Student: What surface does this minibinder cover on its target, a STAS/SEC14 domain-containing protein from Marinilabiliaceae?

The target is: MDITVREDMMEIEIDRFVTIEDIVEAVNRYADGFDRLPSNHKLVINATKCRSNIRLRDLSKLDEVNRLLSERFDLLKVAILLSDPMYTAICMVYQQLIKSDRYFVQVFSTRSAAYSWLGKDVYSAKEC

The 63-residue starting binder is: MSEEVKQLKEVVKAAKKALKGLKKYIKEYIPVMPKEEKEHAKATEKIIKEDLKEAEEVIKEEQ

Tutor: It covers a mostly helical, largely hydrophobic patch that includes target L56, P85, A89, M92, V93 and L97, with charged R55 and K99 in loops. Two binder helices lie against it. All structures and outcomes here are computed, not measured. Each mutant is compared with the parent, the best design so far.

Student: Binder A18, in helix 1, rests against target M92 and V93. If the parent acquires A18F, which way does binding move?

Tutor: Downward, by prediction. The mutant cannot be placed reliably on the target, perhaps because a phenyl ring needs more room than this site offers.

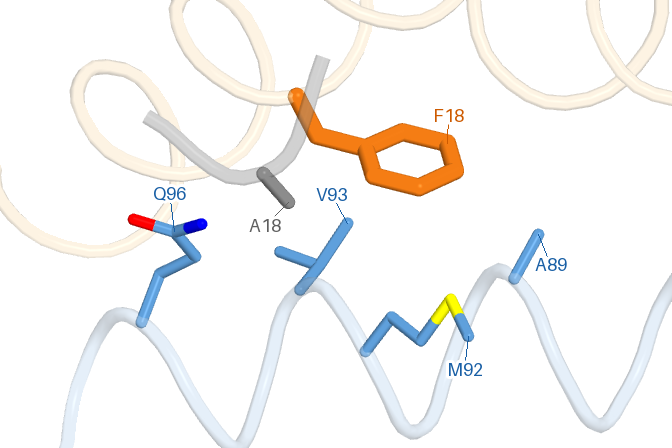
A18F is shown near target A89, M92, V93 and Q96, with the old side chain gray, the new one orange and target residues blue. Only one of the repeated predictions is pictured each time, with dashes for its possible hydrogen bonds; a bond that most other predictions lack is treated as absent in the text.

Student: Binder E54, in helix 2, forms a salt bridge with target R55. Is E54L an improvement or a regression?

Tutor: A large predicted regression, with no dependable binding pose. Leucine cannot pair with arginine's charge, which suggests the bridge helps anchor the binder.

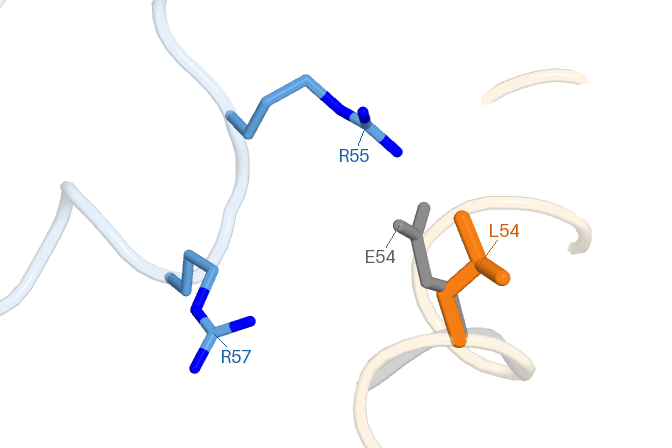
E54L is shown beside target R55 and R57.

Student: Binder L22, in helix 1, touches target M92. Would you keep L22W or drop it?

Tutor: Drop it; predicted binding suffers. Tryptophan still meets M92, so the contacts don't explain the loss, though its rigid ring may fit less well.

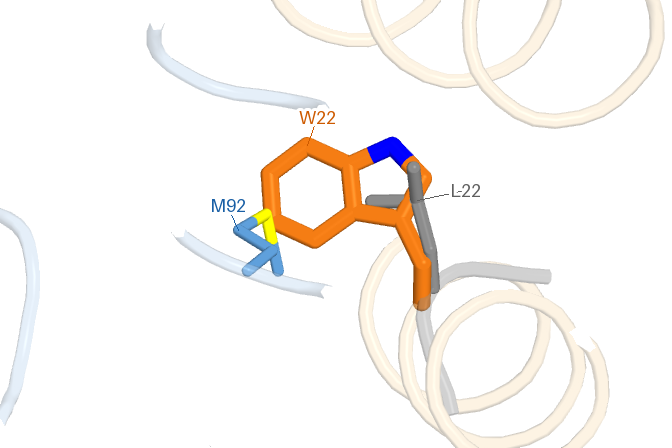
L22W is shown beside target M92.

Student: Binder A43, in helix 2, sits against target P85. Where does A43Y land relative to the parent?

Tutor: Below it in predicted binding. Its placement is uncertain; tyrosine may be too bulky to let the helix approach the proline.

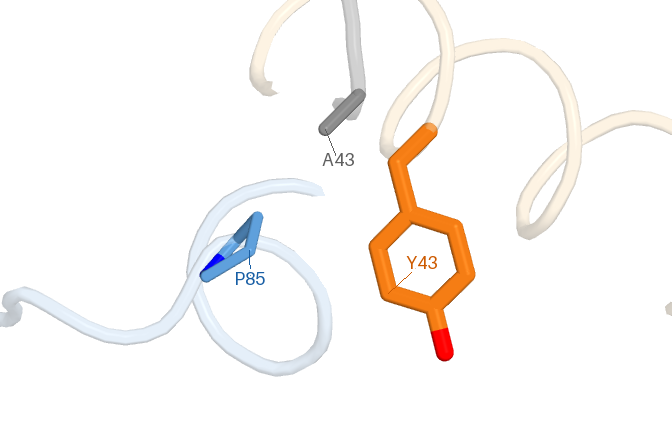
A43Y is shown beside target P85.

Student: Next door, binder T44 contacts target T88 and A89. True or false: T44V binds less tightly than the parent.

Tutor: False; it is predicted to bind more tightly and becomes the parent. Valine keeps both contacts and adds target P85, although binder H40 loses its contact with target T88 and its hydrogen bond to the target's S83 backbone. Swapping a hydroxyl for a methyl preserves the shape and probably suits this nonpolar spot.

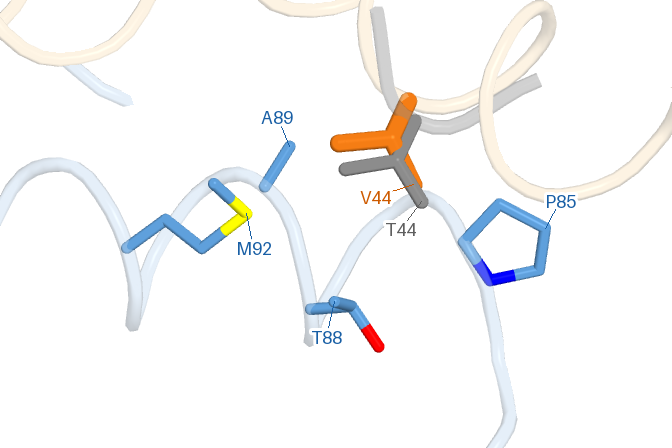
T44V is shown with target P85, T88, A89 and M92.

Student: In this parent, binder A18 leans on target V93. Suppose it acquires A18M: where does binding go?

Tutor: Sharply downward in the prediction, with no trustworthy pose. Flexible methionine fails as phenylalanine does, so space is the likely limit.

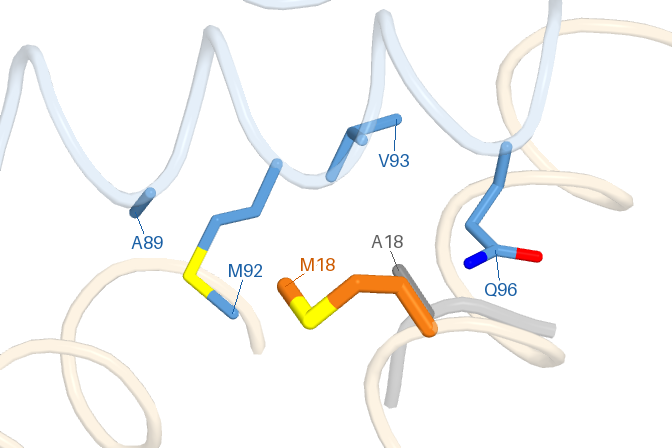
A18M is shown with target A89, M92, V93 and Q96.

Student: Binder A14, in helix 1, lies against target Q96 and L97. Does A14N improve binding or set it back?

Tutor: It sets predicted binding far back, and no convincing complex emerges. Asparagine may crowd the site or bury an amide without hydrogen-bond partners.

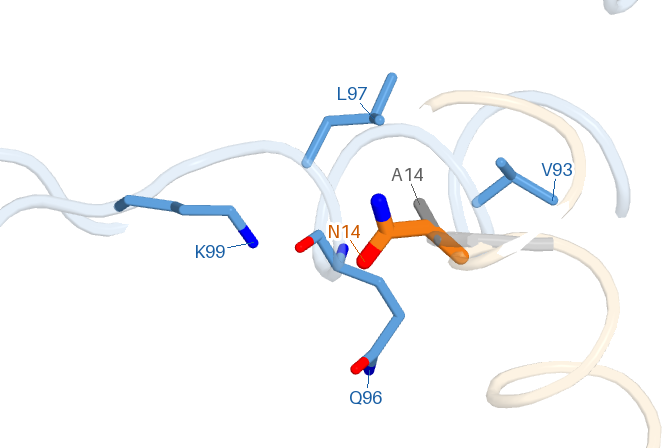
A14N is shown with target V93, Q96, L97 and K99.

Student: Binder V58, late in helix 2, only grazes target R57. Is V58P one to keep or drop?

Tutor: Keep it; computed binding improves, making this the parent. Proline also just grazes R57, and binder I48 loses a contact with target V93. The contacts don't explain the gain, and proline usually disrupts helices.

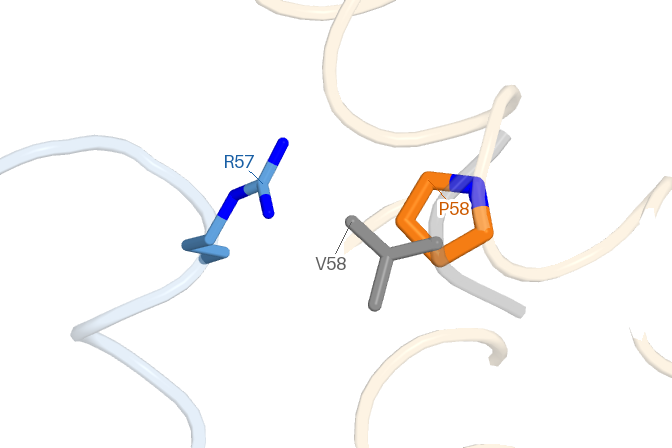
V58P is shown beside target R57.

Student: With binder P58 hardly reaching target R57, where does P58E stand against the parent?

Tutor: Above it in predicted binding, so E58 is carried forward with V44. Contact with R57 remains marginal. Glutamate may help by favoring the helix or attracting the arginine from a distance.

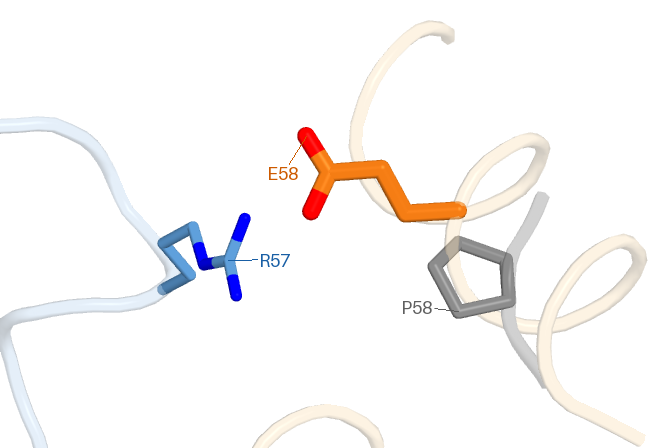
P58E is shown beside target R57.

Student: Binder A15, in helix 1, nestles against target V93. True or false: A15V weakens binding.

Tutor: True, and the predicted loss is large. Valine reaches target L56 as well as V93, and binder A18 regains target M92. However, the parent's contacts from binder L8 to target R57, and from binder V11 to target L59 and L97, disappear. The added bulk seems to shift helix 1.

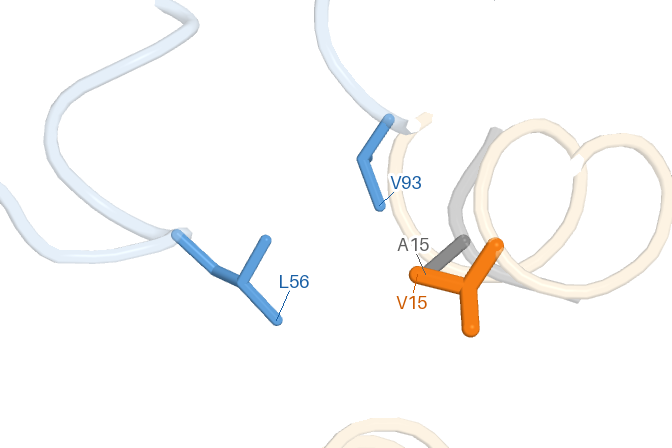
A15V is shown with target L56 and V93.

Student: Binder V11, a turn earlier, touches target L56, L59 and L97. Which direction would binding take with V11I?

Tutor: Probably neither; the prediction stays about flat, and the parent stands. Isoleucine keeps those contacts and adds target R57, so there appears to be room for another carbon but little reward.

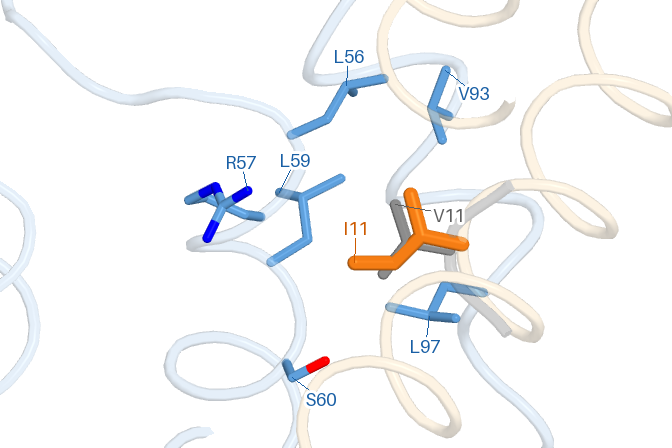
V11I is shown with target L56, R57, L59, S60, V93 and L97.

Student: Back at binder A15, against target V93, is A15S a step forward or backward?

Tutor: Backward for predicted binding, though less so than valine. Serine still meets V93, but binder L8 loses target R57. Its hydroxyl probably suits this greasy surface poorly, so smallness alone seems insufficient.

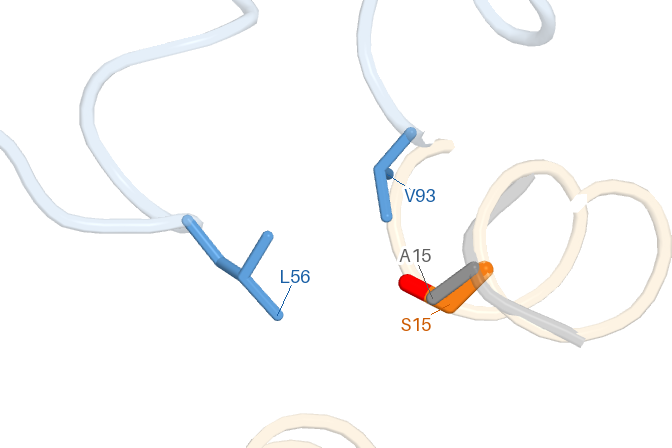
A15S is shown with target L56 and V93.

Student: Binder H40, in helix 2, rests on target P85. Would you keep H40E or discard it?

Tutor: Discard it; modelled binding suffers badly. Glutamate only brushes target P85 and T88. Losing the ring's packing is a plausible cause, and nearby target D84 may repel the new charge.

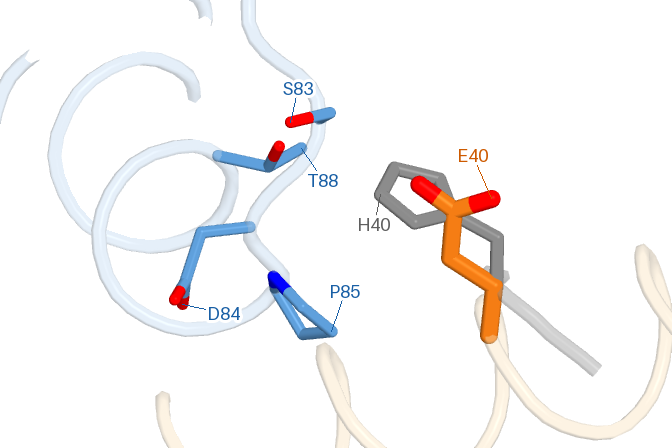
H40E is shown with target S83, D84, P85 and T88.

Student: Binder K17, in helix 1, contacts target Q96 and lies near target K99, another positive charge. Where does K17H land?

Tutor: On par in predicted binding, so K17 stays. Histidine keeps the Q96 contact and removes the like-charge pairing, suggesting that repulsion costs little.

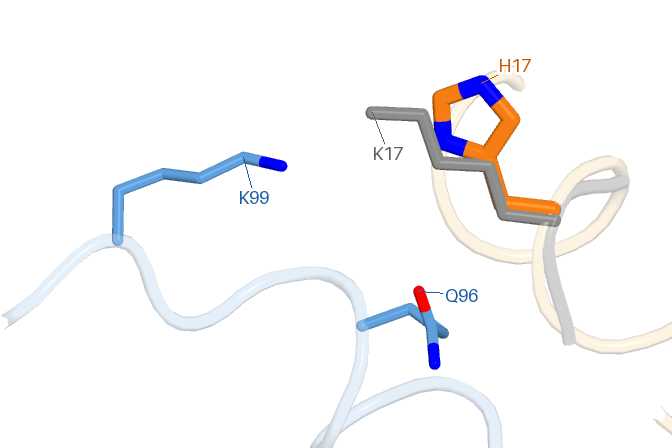
K17H is shown with target Q96 and K99.

Student: Binder I48, in helix 2, presses on target A89. True or false: I48W binds less tightly than the parent.

Tutor: True; it is predicted to bind far less tightly and has no reliable pose. Tryptophan probably cannot fit against the target helix here.

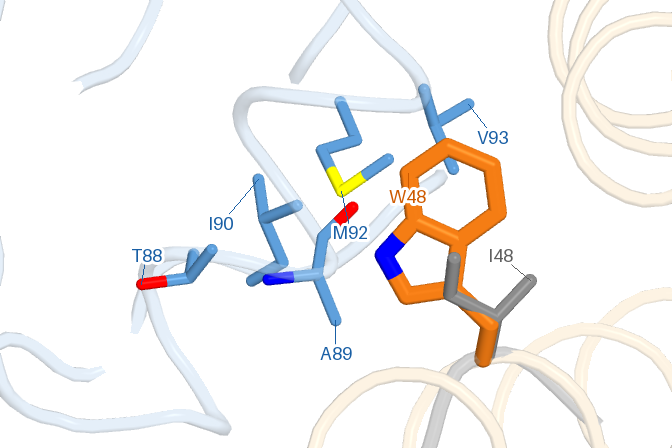
I48W, laid onto the parent's pose, is shown with target T88, A89, I90, M92 and V93.

Student: Binder Q7, early in helix 1, touches target S60. If the parent takes on Q7E, how does binding move?

Tutor: It is expected to stay about level, and the parent is unchanged. Glutamate still touches S60, so this contact seems to accept either an amide or an acid.

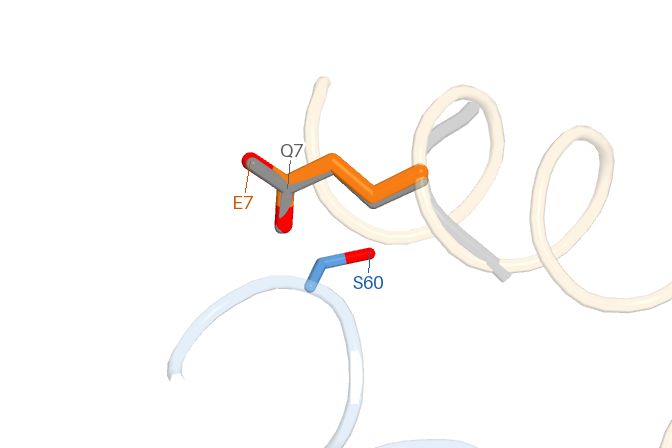
Q7E is shown beside target S60.

Student: Consider binder A15 and its contact with target V93 again. Is A15L an improvement or a regression?

Tutor: A large regression in computed binding. Leucine touches target L56 and V93, binder A18 regains target M92, and binder H40 recovers its hydrogen bond to target S83. Yet binder L8 loses target R57, and binder V11 loses target L56 and L59. As with valine, local gains seem to come from unseating the start of helix 1.

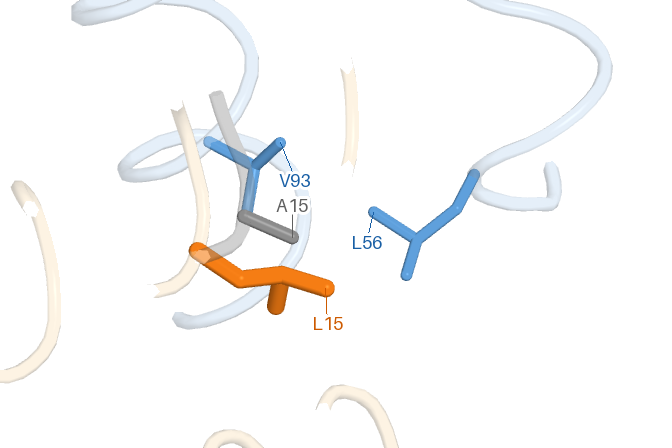
A15L is shown with target L56 and V93.

Student: Binder E62, at the end of helix 2, skims target R57. Keep E62Q or drop it?

Tutor: Either way; predicted binding hardly shifts, so E62 remains. Glutamine makes no consistent target contact, suggesting this position contributes little.

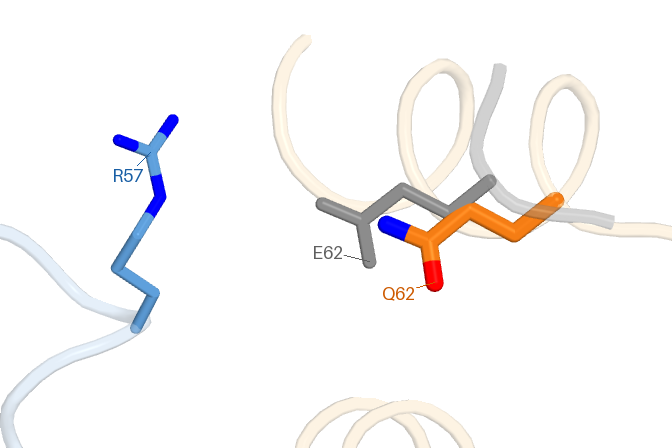
E62Q is shown with target R57.

Student: Which design comes out best overall?

Tutor: The one carrying T44V+V58E, with position 58 reached by way of proline. Its predicted binding is far better than the starting binder's, and its interface is modelled with confidence.

Its sequence is: MSEEVKQLKEVVKAAKKALKGLKKYIKEYIPVMPKEEKEHAKAVEKIIKEDLKEAEEEIKEEQ

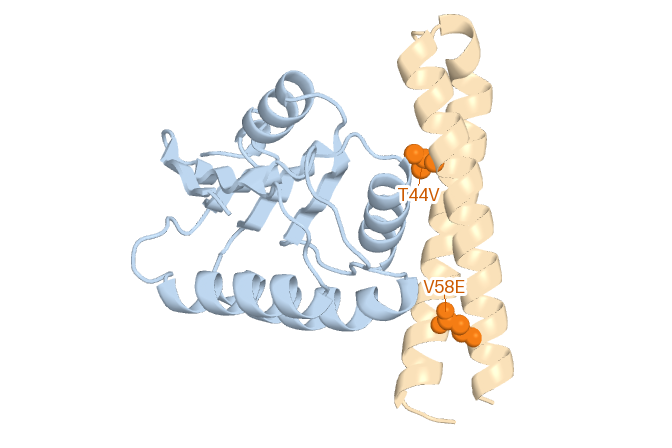
The final complex is shown with the target pale blue, the binder pale orange and the T44V+V58E side chains as orange spheres.

Student: So what does this target want from a binder?

Tutor: The predictions favor a close, mostly nonpolar fit. On binder helix 1, that means alanine at 14, 15 and 18, facing target V93, Q96 and L97. It also means valine or isoleucine at binder 11, against target L56, L59 and L97, and leucine over tryptophan at binder 22.

On binder helix 2, they favor H40, a small A43, and aliphatic V44 and I48 over the target stretch from P85 to A89. Binder I47 lies there too, but no mutation tests it. Binder E54 is best left acidic to pair with target R55, and glutamate is preferred at binder 58, for less certain reasons. Binder positions 7, 17 and 62 tolerate the mutations tried.

The predictions argue against enlarging the interface alanines, making binder 14 or 15 polar, putting tryptophan at 48 or an acid at 40, and giving up the salt bridge. They also disfavor extra contacts at one position that come at the cost of packing elsewhere along helix 1.